The starting design was a 63-residue minibinder set against SecB, a protein-export chaperone from Bacillaceae.

Target sequence: MAESKELIDLPDPDDSISYKEFVSNIEIDSVNIRKLNMESVVAPNEIANLMKDGDRIEIDLEHEFKLEKRLEENNSFFALGIVQVAARVKNNVLFLIEVELVIEYDTSLSKQVIPDEIYNDFVQNNVPVNLWPYAREAIQSGTTRMGYPPLTIRPYRVLM

Starting design: RRKQRYYLYPLPDEDDDDDDGRRRIRWIYVALDDDDDDYDVTVYEKIENSRNFVLKKASRRRR

Here is the predicted structure of the unmutated complex.
């Protein structure tokens, strides 16, 4: 008789697993750079040749996060983060940085089918927070290596 | 897709004669907040022919 033998005494909530339960059972296994490109198109000491009084360098950062793949037989899944930086003055590109990061998560929720909406929410709300420090380091070091002042990008803002 | 915007200003050094004639370039990053109400300012200084930037100031300001 196993009246209370299950230490995890939940009813079988296959269709009702909450986001909180999912996140509580996820661990990061690894974060790796899949791609790091940087290009100094105009050397910093030549920028003055492109600028007049009142000009400024405009730097745009774009990012995208998405589910890469699910390995249910291994209780794991992968997400991809892409962060792209471009610096320009008057439509002249000065430098470019592209970082692609892959993060592997392992789950302790073995043998459960996790709804797609849980993964989508996780990719939107957790993956960026986990990957942002790696993007931050890559951009800071990349700008420094290209002879620009270190660019420390702002924290990732989770929308509420 | 989301975006962040920064401006970078390389400013001529008005005081390049103070330290034995070596030139300095002040570089100022301005990081805009999401709605442009607040912004972060980071100031670096580079001595000509030096490899390194020296952080001079980091602050948050309101427009």

All structures and rankings here were computed, and no affinity was measured.

The binder's first strand ran alongside a target strand, its Arg2, Gln4, Tyr6 and Leu8 forming backbone hydrogen bonds with the target's His63, Leu61, Ile59 and Ile57. The binder's Arg1 and Arg5 made salt bridges with acidic side chains along that strand. Nearby, the binder's Trp27, Tyr29, Tyr44 and Phe53 gathered around the target loop containing Pro149 and Pro150. Mutations below are always in the binder, and each variant was compared with the working design, the best one so far.

## Variant 1: positions 8 and 44

Leucine 8 went to glutamate and tyrosine 44 to serine. Leu8 had lain against the target's Ile57, Ile59 and Pro149, and Tyr44, on the third strand, against Pro149 and Pro150. The variant ranked far worse, with no reliable placement on the target. A charge among hydrocarbon side chains and the loss of a ring over the prolines could each have been costly.

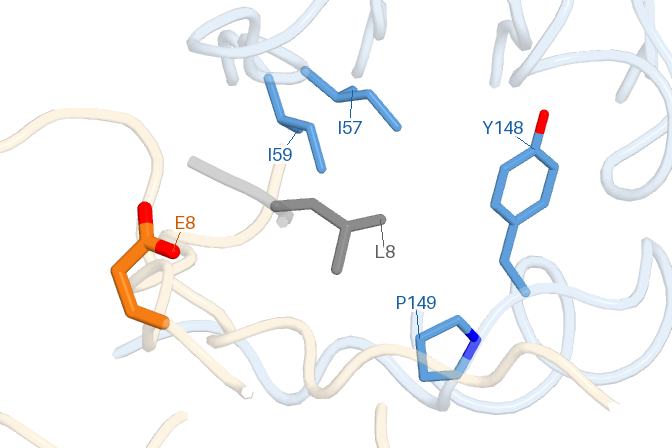
Leucine 8 to glutamate, overlaid on the earlier pose near Ile57, Ile59 and Pro149, with the old side chain gray, the new one orange and target residues blue. Only one of the repeated predictions is pictured each time, with dashes for its possible hydrogen bonds; the text goes by what most predictions agree on, which may be fewer bonds.

## Variant 2: positions 3 and 32

This variant changed lysine 3 to arginine and leucine 32 to proline. Lys3 had rested on the target's Glu62, while Leu32, in a loop, grazed its Arg154. The ranking was essentially unchanged. Arg3 made a salt bridge with Glu62 and Pro32 still grazed Arg154, so keeping a positive charge beside the glutamate seemed acceptable, without evident gain.

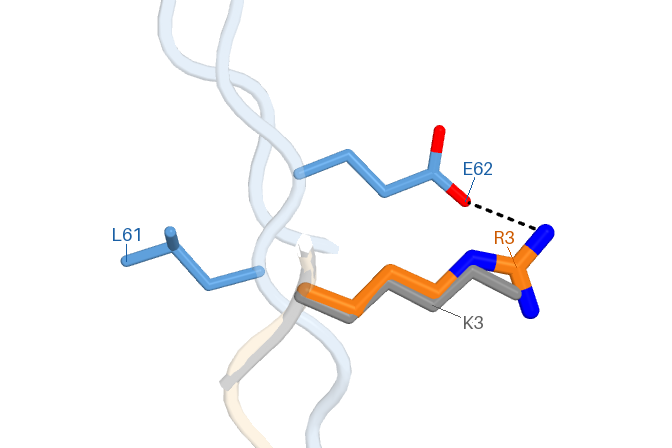
Lysine 3 to arginine, beside the target's Leu61 and Glu62.

## Variant 3: positions 4 and 27

Glutamine 4, which paired with and leaned on the target's Leu61, became glutamate. Tryptophan 27, on the second strand against the target's Pro149, became phenylalanine. Predicted binding was much weaker, and the binder's position became uncertain. The new charge or the smaller ring might have been responsible.

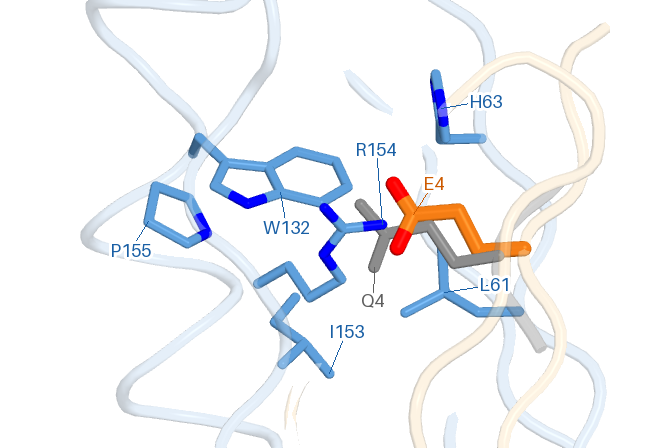
Glutamine 4 to glutamate, with the target's Leu61, His63 and Trp132.

## Variant 4: positions 3 and 27

Here lysine 3 went to glutamate and tryptophan 27 to serine, altering the residues that met the target's Glu62 and Pro149. This ranked far worse and gave no dependable complex. Glu3 may have repelled Glu62, and serine offers little surface to cover a proline. Both substitutions of Trp27 had now accompanied large drops, though neither came alone.

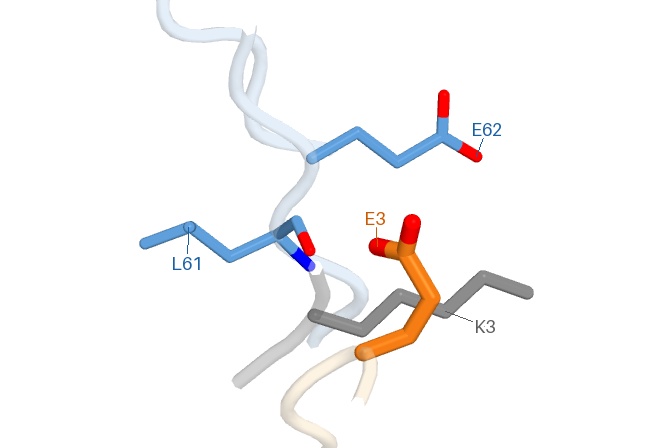
Lysine 3 to glutamate, near the target's Leu61 and Glu62.

## Variant 5: positions 7 and 33

Tyrosine 7 changed to arginine and aspartate 33 to methionine. Tyr7 had hydrogen-bonded to the target's Arg56 and lain across it and Glu58; Asp33 had a salt bridge with its Arg154. The pair ranked far worse, leaving the binding mode unresolved. Placing one arginine beside another while removing a salt bridge plausibly spoiled the charge match.

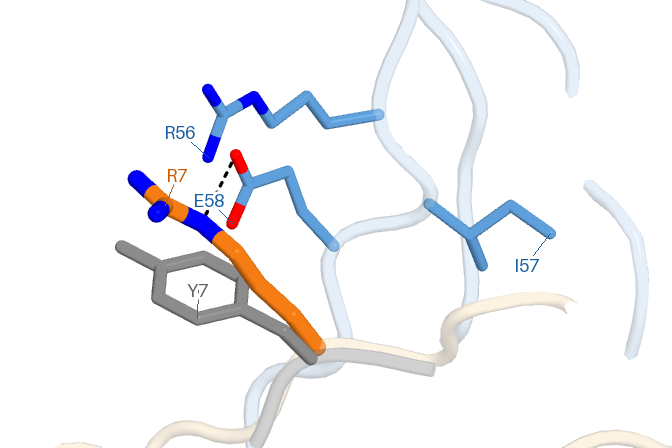
Tyrosine 7 to arginine, beside the target's Arg56, Ile57 and Glu58.

## Variant 6: positions 4 and 8

Glutamine 4 became phenylalanine and leucine 8 became arginine. Both sat in the paired strand, opposite the target's Leu61 and Ile57 respectively. The variant was predicted to bind far more weakly, with no trustworthy pose. Charges of either sign at position 8 had now coincided with collapse, suggesting that its hydrophobic surroundings needed a nonpolar side chain.

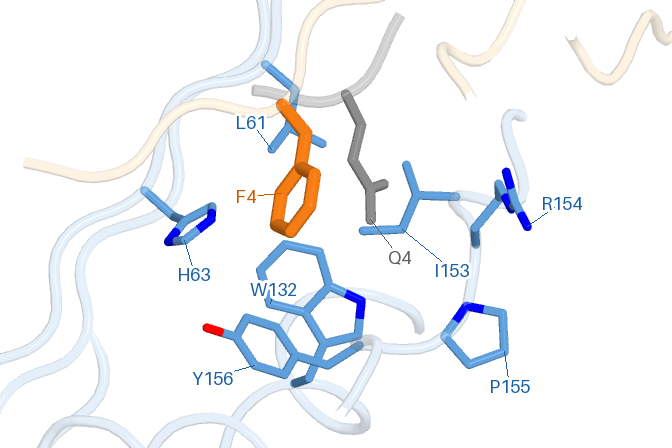
Glutamine 4 to phenylalanine, among the target's Leu61, His63 and Trp132.

## Variant 7: positions 29 and 53

The mutations were tyrosine 29 to phenylalanine and phenylalanine 53 to methionine. Tyr29 had touched the target's Ile59 and Pro149 through Leu151, hydrogen-bonding to the Pro149 backbone. Phe53, in a loop, had covered the target's Gly147 through Pro150. The ranking fell steeply, and no convincing complex emerged. Losing Tyr29's hydroxyl, the flat ring at 53, or both probably loosened the hold on this loop.

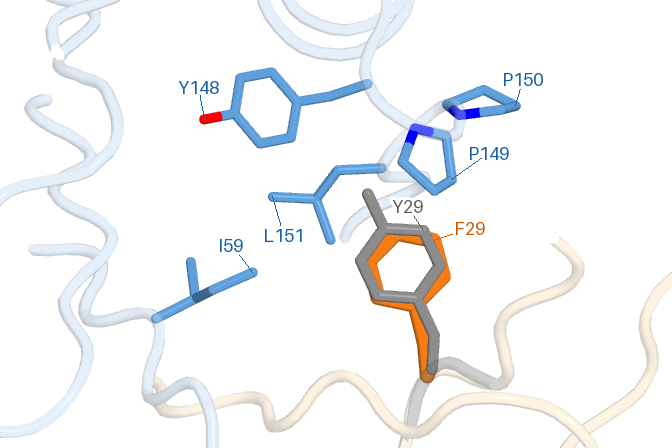
Tyrosine 29 to phenylalanine, with the target's Ile59, Pro149, Pro150 and Leu151.

## Variant 8: positions 4 and 32

Glutamine 4 to glutamate, opposite the target's Leu61, was combined with leucine 32 to proline, at the fringe of its Arg154. The variant ranked about level with the working design. Glu4 kept the Leu61 contacts, and the Pro32 backbone hydrogen-bonded to Arg154. Since glutamate was tolerated here, the loss of Trp27 became the likelier explanation for variant 3.

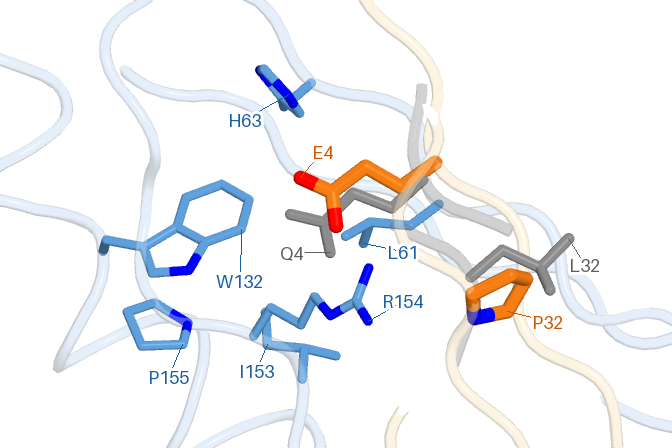
Glutamine 4 to glutamate and leucine 32 to proline, with the target's Leu61, Trp132 and Arg154.

## Variant 9: positions 10 and 53

Proline 10 went to isoleucine and phenylalanine 53 to tyrosine. Pro10 had ended the first strand against the target's Met51 and Ile57, and Phe53 had lain along its Gly147 through Pro150. This variant ranked better and became the working design. Ile10 met Ile47 and Ile57, while Tyr53 added a hydrogen bond to the Gly147 backbone. A branched hydrocarbon may have suited those isoleucines better, and the new bond may also have helped.

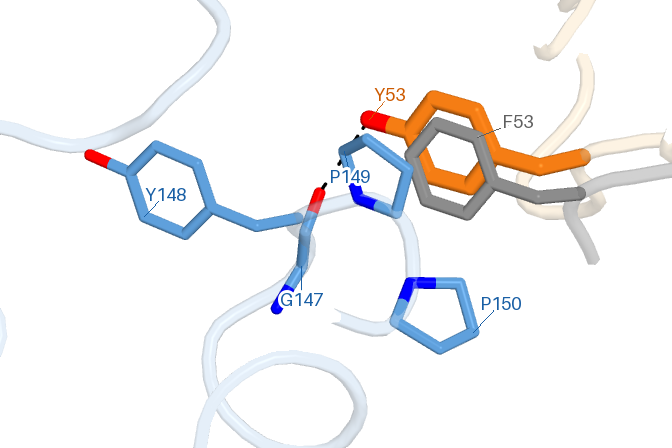
Phenylalanine 53 to tyrosine, along the target's Gly147, Tyr148, Pro149 and Pro150.

## Variant 10: positions 3 and 32

Lysine 3 to arginine and leucine 32 to proline were applied to the new working design, where Lys3 had a salt bridge with the target's Glu62 and Leu32 brushed its Arg154. Predicted binding hardly moved. Both replacements reproduced those contacts, suggesting that either positive side chain could serve at position 3.

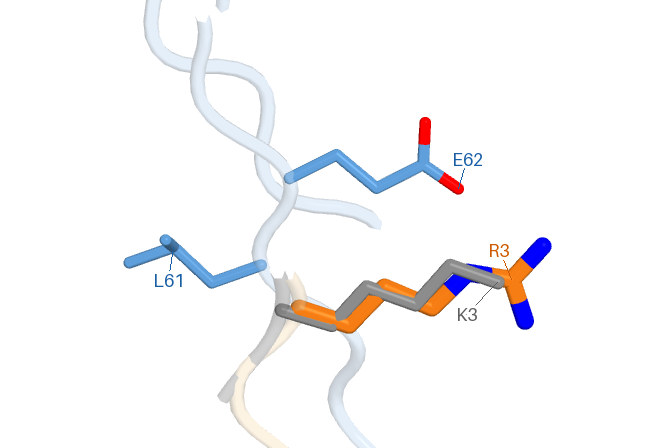
Lysine 3 to arginine, next to the target's Leu61 and Glu62.

## Variant 11: positions 4 and 32

Glutamine 4, now touching the target's Trp132 as well as Leu61, became glutamate, and leucine 32, near its Arg154, became proline. The result ranked about the same. Glu4 lost Trp132 but kept its backbone bond to Leu61, and Pro32 stayed peripheral. The strand pairing apparently mattered more than the tryptophan contact.

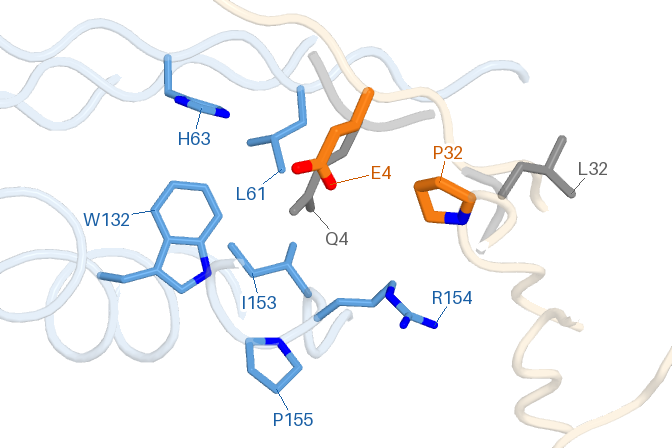
Glutamine 4 to glutamate and leucine 32 to proline, near the target's Leu61, Trp132 and Arg154.

## Variant 12: positions 9 and 29

Tyrosine 9, which lay against and hydrogen-bonded to the target's Arg56, changed to arginine. Tyrosine 29, spanning the target's Ile59 and proline loop, changed to leucine. The variant ranked worse. Arg9 still touched Arg56 but made no hydrogen bond, and Leu29 reached only Leu151, losing the bond to Pro149. Neighboring like charges and poorer coverage of the loop were both plausible costs.

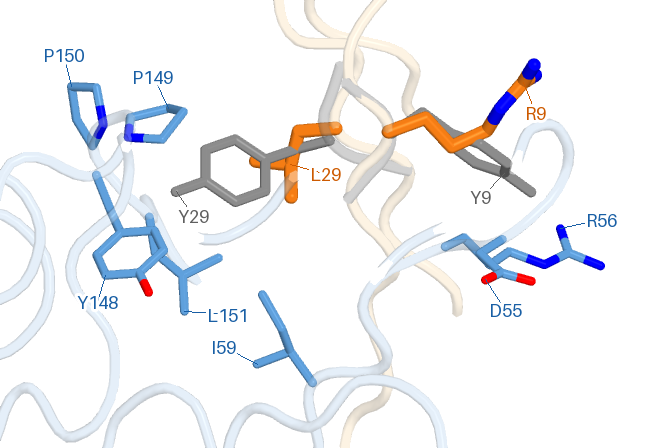
Tyrosine 29 to leucine and tyrosine 9 to arginine, with the target's Arg56, Ile59, Pro149 and Leu151.

## Variant 13: positions 4 and 53

Glutamine 4 went to glutamate and tyrosine 53 back to phenylalanine. Gln4 had touched the target's Leu61 and Trp132, and Tyr53 its Gly147 through Pro149. The ranking held steady. Glu4 retained Leu61, while Phe53 lost Gly147 but stayed on Tyr148 and Pro149. The hydroxyl therefore looked dispensable, hinting that Ile10 had contributed more in variant 9.

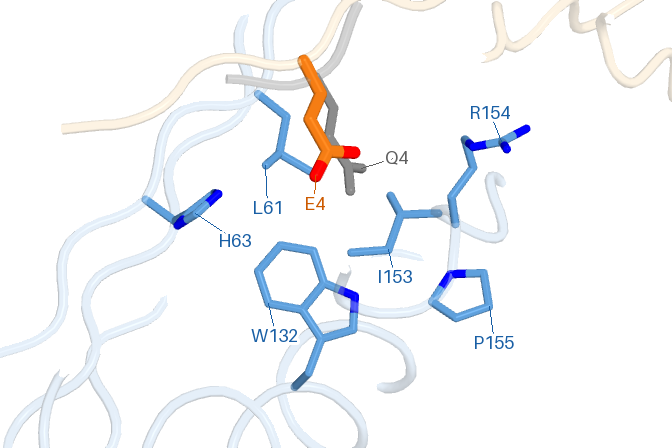
Glutamine 4 to glutamate, beside the target's Leu61, His63 and Trp132.

## Variant 14: positions 4 and 7

This variant took glutamine 4 to phenylalanine and tyrosine 7 to methionine. Gln4 had met the target's Leu61 and Trp132, and Tyr7 its Arg56 and Glu58. It was predicted to bind more weakly. Phe4 additionally reached His63, but the binder's Arg2 lost its backbone pairing there, and Met7 kept only a packing contact with Arg56. The ring may have crowded the strand's end, or Tyr7 may have been missed. Because a pose survived with Phe4, Arg8 looked more suspect in variant 6.

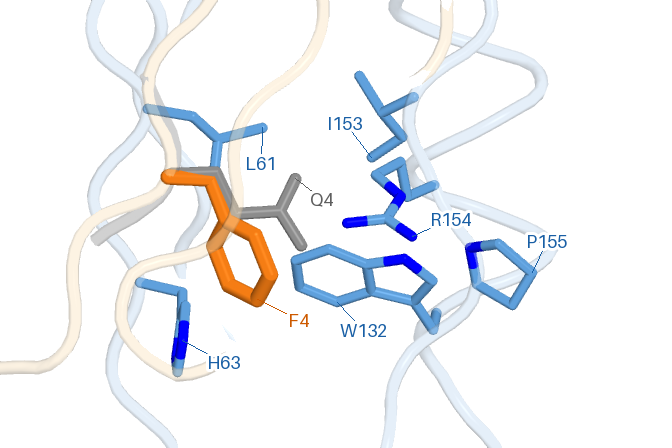
Glutamine 4 to phenylalanine, with the target's Leu61, His63 and Trp132.

## Variant 15: positions 31 and 32

Alanine 31 became glycine and leucine 32 became proline. Ala31, ending the second strand, had rested on the target's Arg154, which Leu32 only skimmed. Predicted binding was tighter, and this became the working design. Gly31 made no lasting contact, but Pro32 settled against Arg154, the binder's Asp38 gained a salt bridge with it, and Trp27 reached the target's Pro44. Pro32 had brought no gain in earlier pairings, so flexible glycine, perhaps together with rigid proline, may have reshaped the turn.

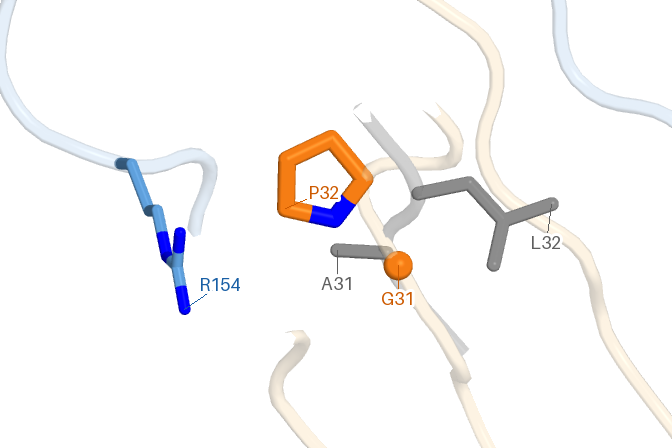
Leucine 32 to proline and alanine 31 to glycine, beside the target's Arg154.

## Variant 16: positions 4 and 33

Glutamine 4 changed to glutamate and aspartate 33 to serine. Gln4 now made only its backbone bond to the target's Leu61, and Asp33 had no persistent partner. The variant ranked neither better nor worse. Glu4 kept that bond and touched Leu61, while Ser33 stayed clear. The binder's Asp35 gained salt bridges with the target's Arg154 and Arg157 as Asp36 lost Arg157, suggesting that these aspartates could substitute for one another.

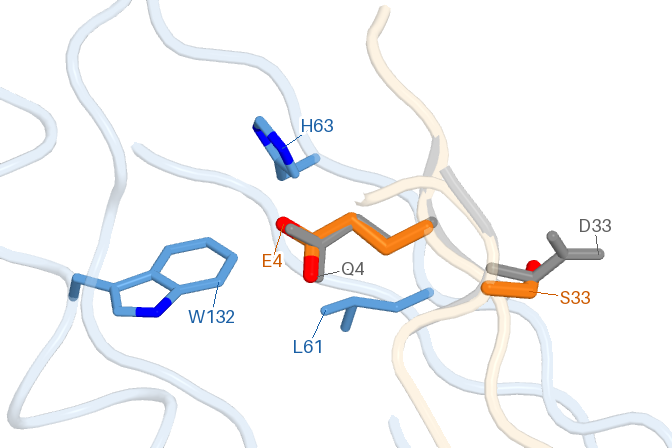
Glutamine 4 to glutamate and aspartate 33 to serine, with the target's Leu61, His63 and Trp132.

## Variant 17: positions 3 and 52

Lysine 3, against the target's Glu62, went to arginine, and asparagine 52, a loop residue without a stable target contact, went to valine. The variant ranked far worse. Arg3 only brushed Leu61 and Glu62, Val52 stayed clear, and the binder's Arg1 lost its salt bridge with Glu64. These contacts hardly explained so large a drop. Arg3 had been tolerated before, so valine may have distorted the loop carrying Tyr53.

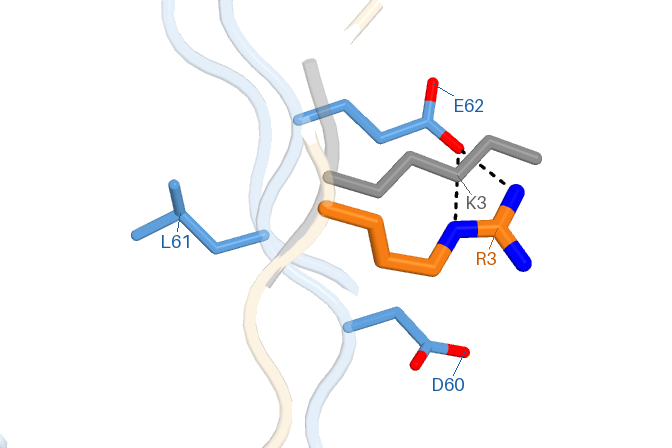
Lysine 3 to arginine, near the target's Asp60, Leu61 and Glu62.

## The resulting design

Variant 15 was the best overall, carrying Ile10, Gly31, Pro32 and Tyr53. It ranked far better than the start, with a confidently predicted interface.

Final design: RRKQRYYLYILPDEDDDDDDGRRRIRWIYVGPDDDDDDYDVTVYEKIENSRNYVLKKASRRRR

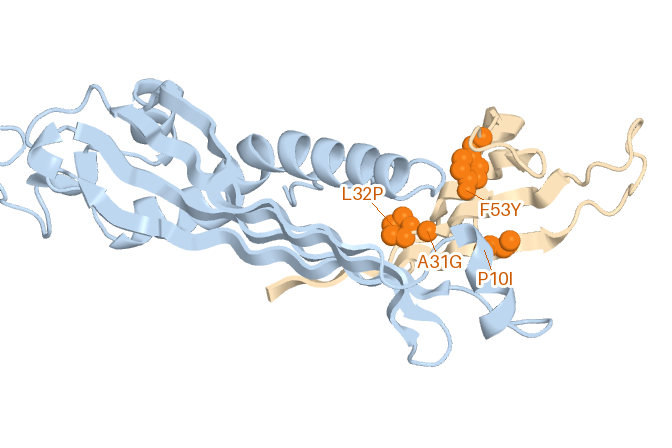
The final complex, with the target pale blue, the binder pale orange and side chains that differ from the start as orange spheres.

Mutations always came in pairs, so preferences at single positions remained inferences. The predictions favored a binder strand paired with the target's Ile57 through His63, with hydrophobic residues at binder positions 8 and 10 facing Ile57 and Ile47. Along that strand, they favored positive side chains at 1, 3 and 5 opposite the target's acids, glutamine or glutamate at 4, and tyrosines at 7 and 9 beside its Arg56.

Around the target's Pro149 and Pro150, they favored aromatic cover from the binder's Trp27, Tyr29, Tyr44 and either tyrosine or phenylalanine at 53. Near the target's Arg154 and Arg157, they favored a glycine-proline turn followed by aspartates. The changes to avoid, by these predictions, were charge at position 8, smaller side chains around the prolines, loss of Tyr29's hydroxyl, like charges facing Arg56 or Glu62, and possibly a bulky ring at 4 or valine at 52.